# Minibinder mutations at a surface of adenylate kinase

The minibinder covers a largely helical surface of adenylate kinase, where a nonpolar patch lies between a loop with exposed backbone groups and a helix rich in charged side chains.

Target sequence: MLNVILFGPPGAGKGTQSERLIEKYGLCHISTGDLFRWHTKNDTELGKRVKEIINSGQLVSDDITIAMLKHEVEKNPEANGFLFDGFPRTVDQAKALDALMESMNTSIHAVIELKVTEDEVRQRIAKRKQLENRADDASDKLDRRIGEYFNKTVHVLPFYEEQGRLSTVNGIGDIETIFADIDKTVSALEV

Starting binder sequence: SEEEMYALILRGLERVRGSGYPFTPKQERTLRRLMRLARTQSIPAGELYPQYMAFRMDVATSQFD

Here is the predicted structure of the unmutated complex.
Amino acid sequence: MLNVILFGPPGAGKGTQSERLIEKYGLCHISTGDLFRWHTKNDTELGKRVKEIINSGQLVSDDITIAMLKHEVEKNPEANGFLFDGFPRTVDQAKALDALMESMNTSIHAVIELKVTEDEVRQRIAKRKQLENRADDASDKLDRRIGEYFNKTVHVLPFYEEQGRLSTVNGIGDIETIFADIDKTVSALEV
Amino acid sequence: SEEEMYALILRGLERVRGSGYPFTPKQERTLRRLMRLARTQSIPAGELYPQYMAFRMDVATSQFD
């Protein structure tokens, strides 16, 4: 079983690289945003729990996120492994993910950082706004996610570096060169 | 009761405001409007509640993305 985490801000090309890894290694993609939307849209047991928590005036906690991850992992027993996207974003979440993997007699095998500068990503967003000649809530949400990545999410990377699992890849370049650099780490794993 | 529903909505809005989540300008305006409506009770709680839920789901969805 091969389990990989891909880190990168919005706009870094993470989705394209994820698709290539998934296809090459037969991985199950786990996106916390997609899982949250699916569970709440389809009123699953977990989606109902989210709505009940909100209905009681409380905050949605990491327990819900971990339950969604566990449900998705258990739903895919035939997967050759998992690619985690959008999680973890804190050290506490990283520890919870390690515990989940350990409970399944596996681990996170590689953590890949797509390294791009905040300026590069923000320039792409600014150019998009100029070309579309508008500012809207979707654009503001994207900008806040970029800020969250560079101000908070990057601080998870040292946790994995101390485990010897972090590989940093230059996220600027053509798709094939970036994928080759990612796959240099992943193809060397004996899982 | 309707009084309990306004209090629940206000408690939920105060908790999410205090959570450290960086609201978009639209979310900030919505938050302020919902808090004002709940405090003044200027619309029925039954009309306010769906707006509260939509706001909370919007914020929660953004947090998972």

All structures and effects are computed, so each outcome reflects a predicted interface rather than an assay. Every variant carries one binder mutation and is compared with the parent sequence, the best design at that point, which is retained unless stated otherwise.

## The first helix and its adjoining loop

V16M ranks far worse. Binder V16 rests against target L59, whereas the methionine variant cannot be placed reliably on the target. A longer side chain may not fit the space that valine occupies.

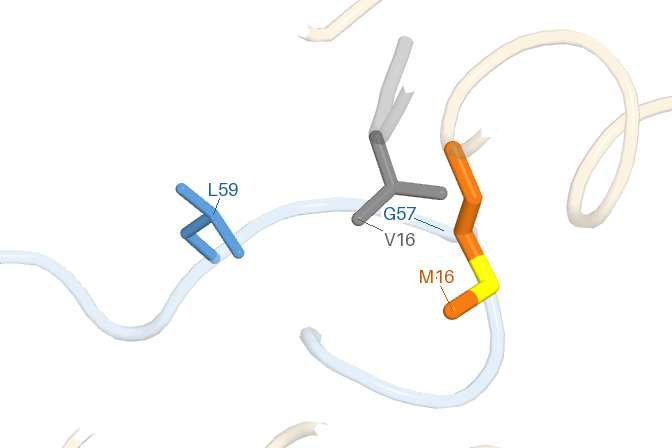
V16M near target G57 and L59, with the old side chain gray, the new one orange and target residues blue. Only one of the repeated predictions is pictured each time, with dashes for its possible hydrogen bonds; the text follows the consensus of the predictions, so the two can differ.

With R11A, the modelled interface deteriorates. Binder R11 only grazes target S56 and G57, and alanine makes no lasting contact. Contacts shift elsewhere, including the loss of binder Y52 packing against target I54, so the cost may be indirect.

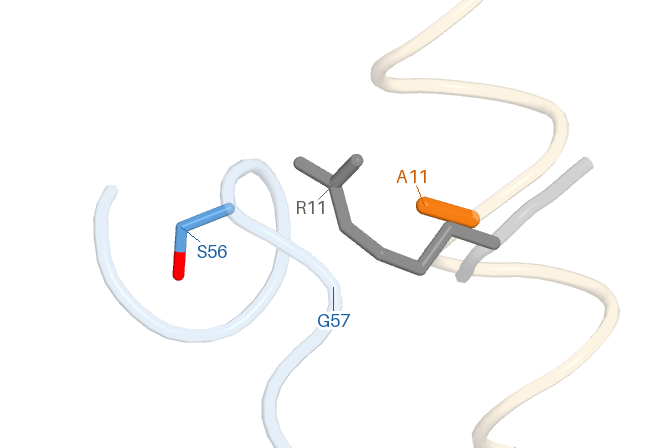
R11A beside target S56 and G57.

R15L is predicted to weaken binding. The binder's arginine lies against target G57 and L59 and hydrogen-bonds to the G57 backbone. Leucine touches target Q58 and L59, but its side chain has no hydrogen-bond donor, which probably accounts for the decline.

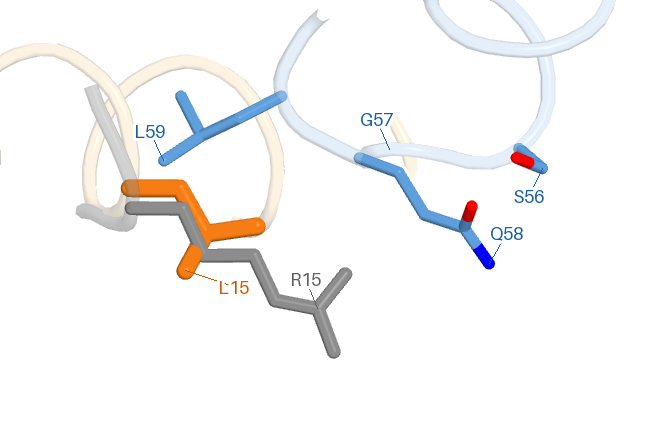
R15L with target S56, G57, Q58 and L59.

The F23D variant ranks far worse and has no dependable binding geometry. Binder F23 makes no persistent target contact, so the contacts offer no explanation. Replacing an aromatic ring with a charge may unsettle the binder's own loop.

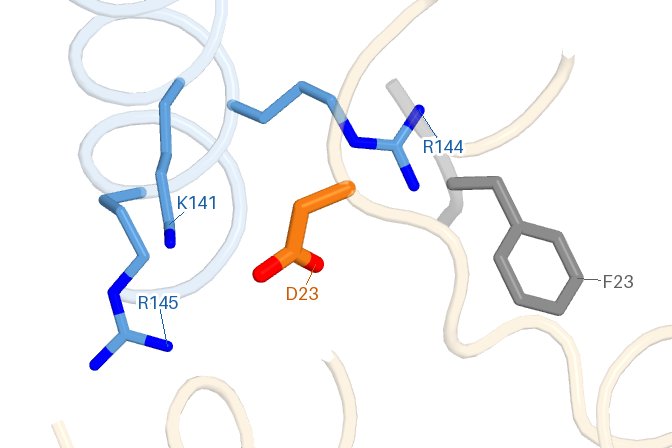
F23D near target K141, R144 and R145.

## The helical faces and the loop beside them

T61Y leaves the ranking essentially unchanged. Threonine and tyrosine both lie against target F36 and R37, suggesting that this site on the binder's third helix accommodates a ring without profiting from it.

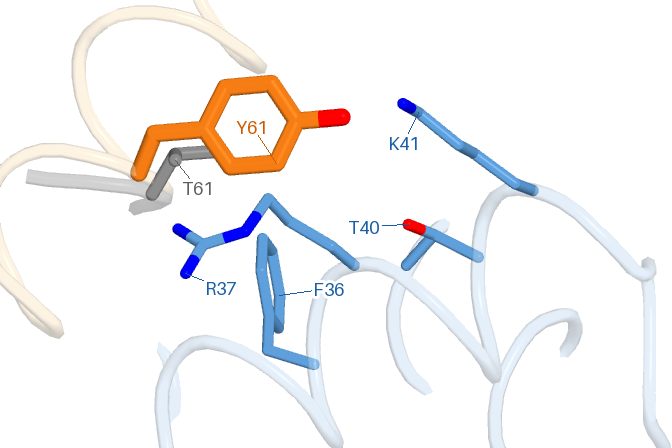
T61Y with target F36, R37, T40 and K41.

M53V ranks about level with the parent sequence. Binder M53 covers target K51 and I54, while the shorter valine merely brushes target N55. Binder M57 gains contact with I54, which may compensate.

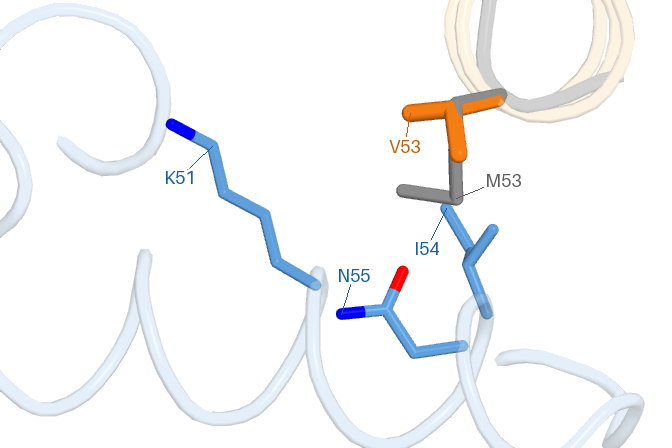
M53V beside target K51, I54 and N55.

With Q27L, the modelled interface deteriorates sharply. Q27, in the binder's second helix, has only marginal contact with target K141, yet the leucine variant has no reliable placement. That contact alone does not explain so large an effect.

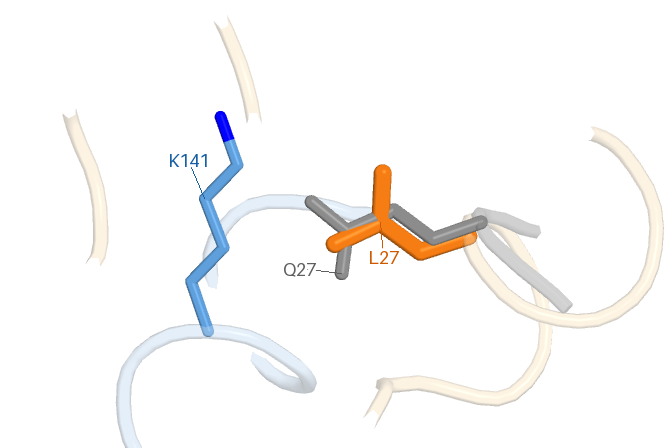
Q27L near target K141.

Y21F ranks better and is carried into the parent sequence. In the binder's loop, tyrosine has no stable target contact, whereas phenylalanine meets target L59. Removing the hydroxyl plausibly suits this nonpolar neighbour. Hydrogen bonds also rearrange, including a new backbone link between binder V16 and target G57.

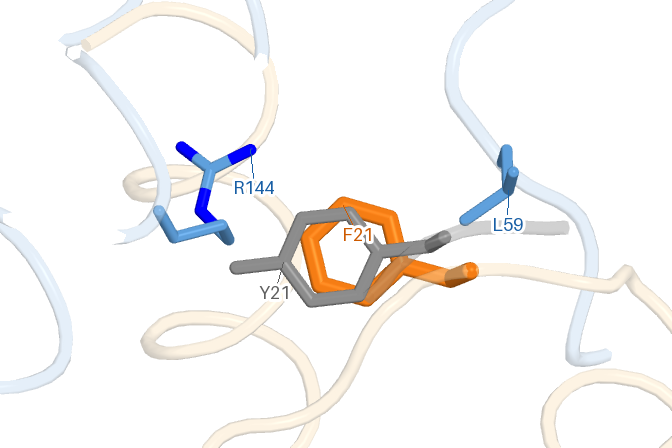
Y21F with target L59 and R144.

## The C-terminal pocket and the charged helix

F64W is predicted to weaken binding. Binder F64 sits among target T32, G33, F36, V60 and M68. Tryptophan reaches target F87 and Q93 and hydrogen-bonds to T65, but leaves V60 and M68 and loses a backbone hydrogen bond with target R89. The larger ring may fit less well despite its new partners.

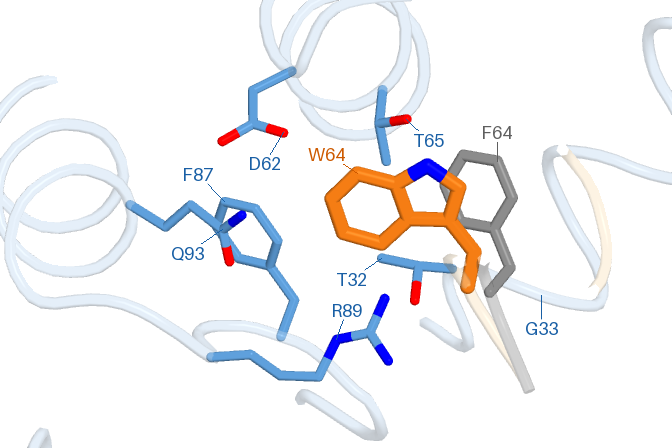
F64W among target T32, G33, T65, F87, R89 and Q93.

K26A makes no appreciable difference to the ranking. Both lysine and alanine rest against target D137. The lysine forms no salt bridge there, so its charge appears dispensable.

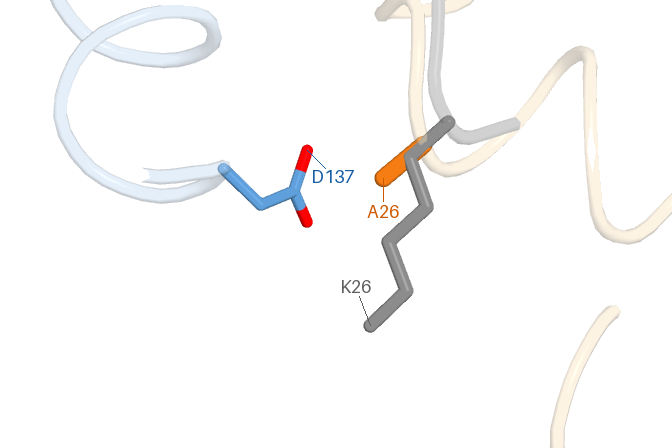
K26A beside target D137.

D58P ranks far worse. Binder D58 forms a salt bridge with target K141, although it also lies near the like charge of target D137. With proline, no trustworthy arrangement of the complex emerges. Proline removes the charge and may distort the third helix, and this variant cannot separate the two effects.

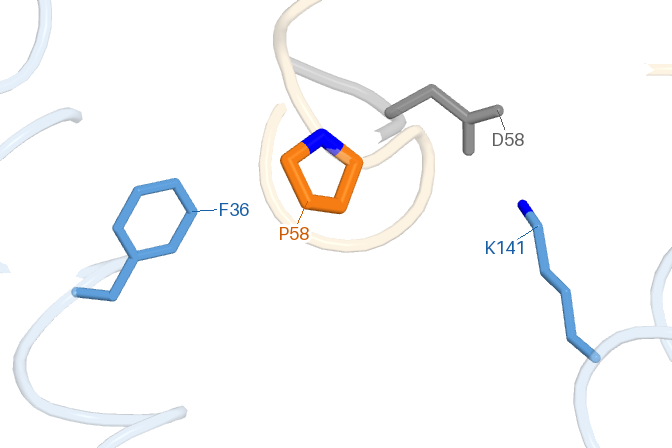
D58P near target F36 and K141, with the variant superimposed on the earlier design's pose.

The modelled interface deteriorates with S62F. Binder S62 makes a backbone hydrogen bond with target R144. Phenylalanine instead makes one with target R145 and lies against K141, R144 and R145. The bulky nonpolar ring may be a poor match for this charged surface, despite the added contact.

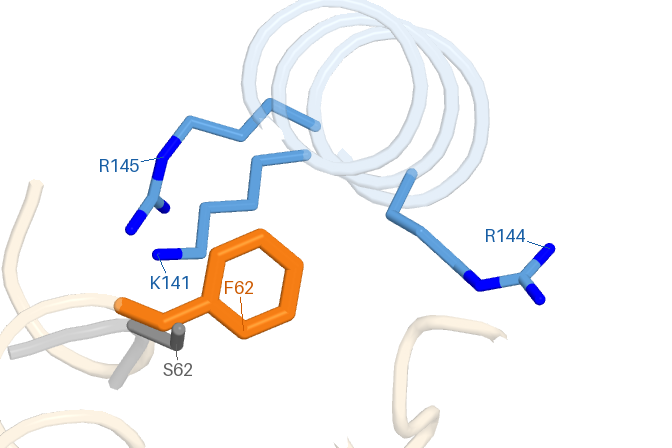
S62F with target K141, R144 and R145.

## The target loop and the surrounding helices

G12M ranks worse. Binder G12 lies just within reach of target S56 and G57, while methionine presses against target N55 and S56. Binder Y49 loses its packing against N55, suggesting that the added side chain crowds this edge.

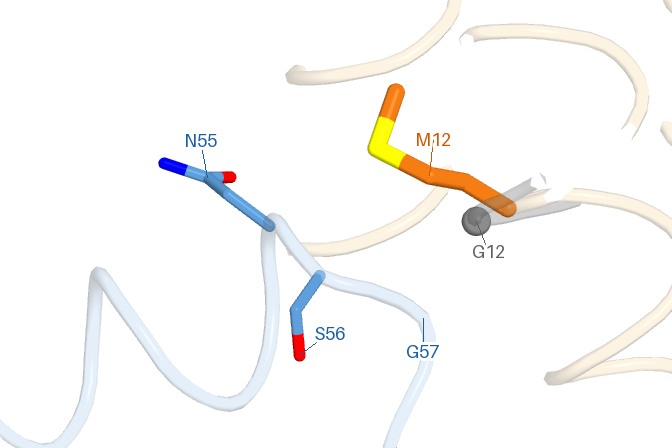
G12M beside target N55, S56 and G57.

Weaker binding is predicted for Y52A. Binder Y52 lies against target N55 and hydrogen-bonds to its backbone, and alanine keeps neither interaction. Binder R56 also exchanges its bonds to the backbone of target I54 and Q58 for one to N55, so the tyrosine may help position its neighbour.

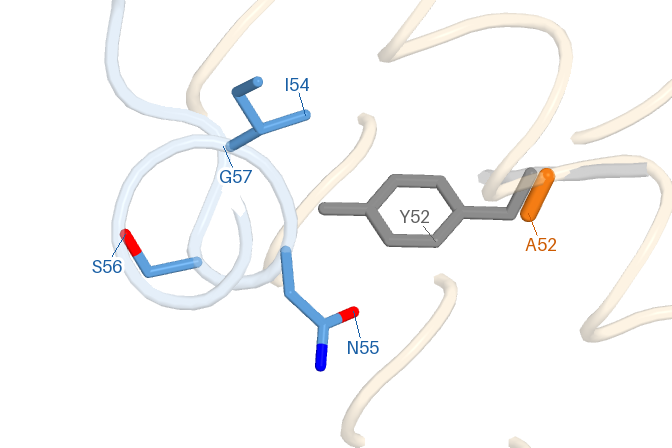
Y52A with target I54, N55, S56 and G57.

Q27Y ranks far worse than the parent sequence. Glutamine's glancing contact with target K141 gives way to a complex that cannot be modelled with confidence. Since leucine behaves similarly, binder position 27 may need glutamine's shape and polar amide, perhaps to support the local fold.

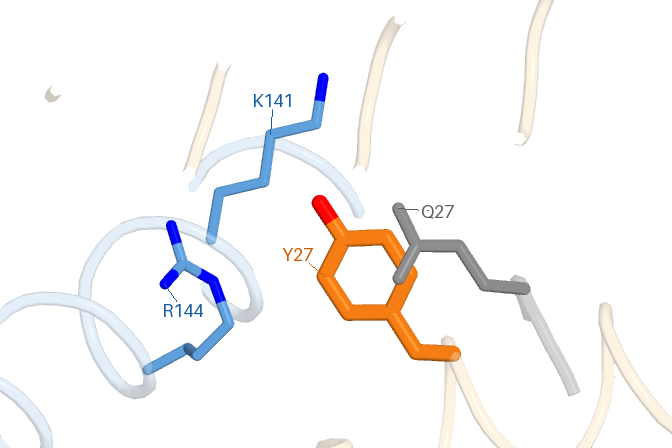
Q27Y near target K141 and R144.

## Along the third helix

With F64H, the modelled interface improves, and the mutation joins the parent sequence. Histidine gives up phenylalanine's packing against target V60 and M68 but keeps target F36 and the backbone hydrogen bond with R89. It adds a hydrogen bond to target T65 and backbone-mediated bonds with T32 and G33. Tryptophan also bonds to T65 and G33, so the advantage probably lies in combining polarity with a compact ring.

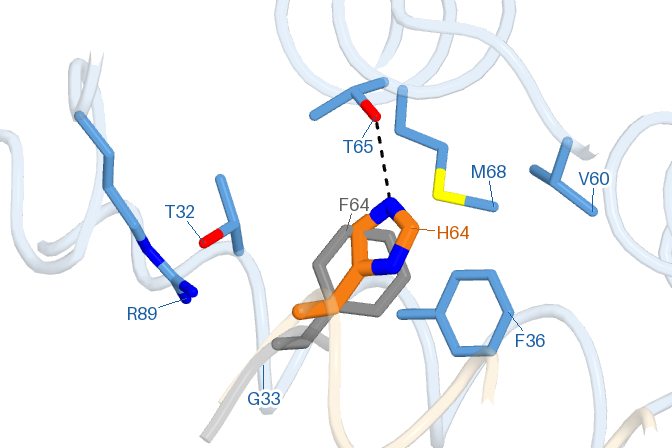
F64H among target T32, G33, F36, V60, T65, M68 and R89.

Y49H is predicted to strengthen binding and is carried forward. Binder Y49 both leans on target N55 and hydrogen-bonds to it, whereas histidine keeps only the hydrogen bond. A smaller polar ring may suit this edge, although no added contact explains the gain.

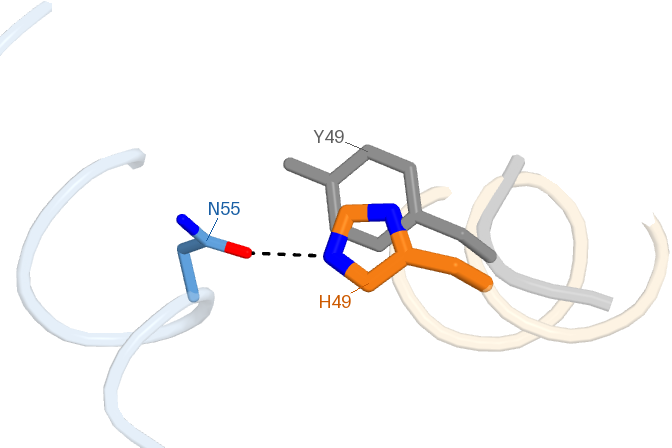
Y49H beside target N55.

M57R causes the modelled interface to deteriorate greatly. Binder M57 spans target F36, T40, V50, K51 and I54. Arginine instead contacts target N55 and bonds to its backbone, and the binder shifts, with its R15 losing hold of target G57 and L59. The largely nonpolar patch probably cannot accommodate a charged group in place of methionine.

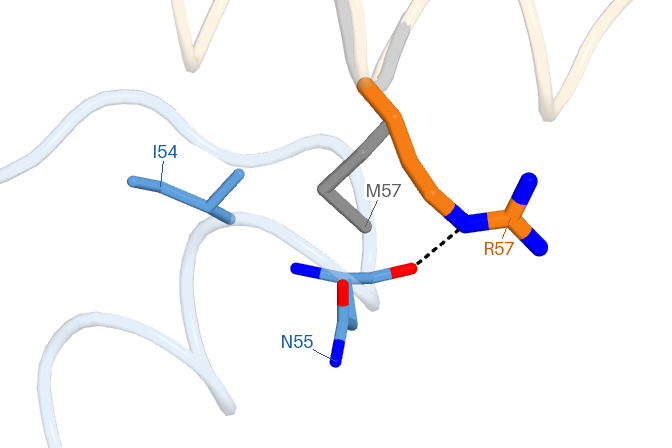
M57R near target I54 and N55, with the old binder superimposed on the new pose.

## The complete interface

The best design carries Y21F+Y49H+F64H. It ranks far better than the starting sequence, and its interface is predicted with confidence.

Final binder sequence: SEEEMYALILRGLERVRGSGFPFTPKQERTLRRLMRLARTQSIPAGELHPQYMAFRMDVATSQHD

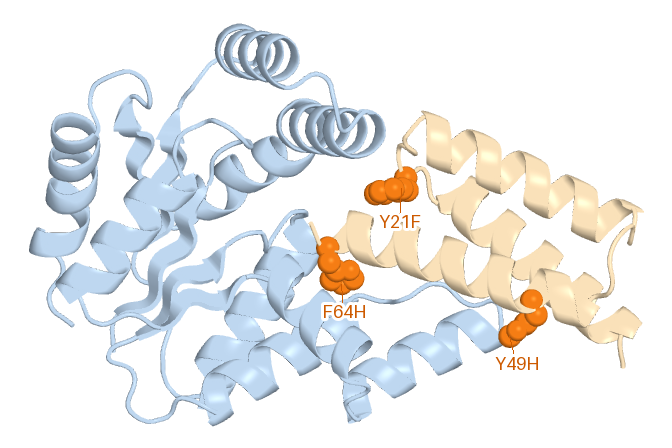
The final complex, with the target pale blue, the binder pale orange and the side chains that differ from the start shown as orange spheres.

The predictions favor a third helix that lays nonpolar side chains over target F36 and I54, especially methionine at binder position 57. Around this patch, they favor hydrogen-bond donors, with binder R15, Y52 and R56 reaching the backbone of target G57, I54 and Q58, respectively. Compact polar rings suit binder positions 49 and 64, facing target N55 and T65, while binder D58 pairs with target K141. Valine suits binder position 16 beside target L59. Phenylalanine is preferred to tyrosine at position 21, where it rests against target R144 in the final model.

Binder positions 26, 53 and 61 tolerate the mutations tested, whereas R11, F23 and Q27 are best retained despite making little direct contact. The predictions disfavor added bulk at binder positions 12, 16, 62 and 64, proline at 58, and arginine at 57 over the target's nonpolar patch.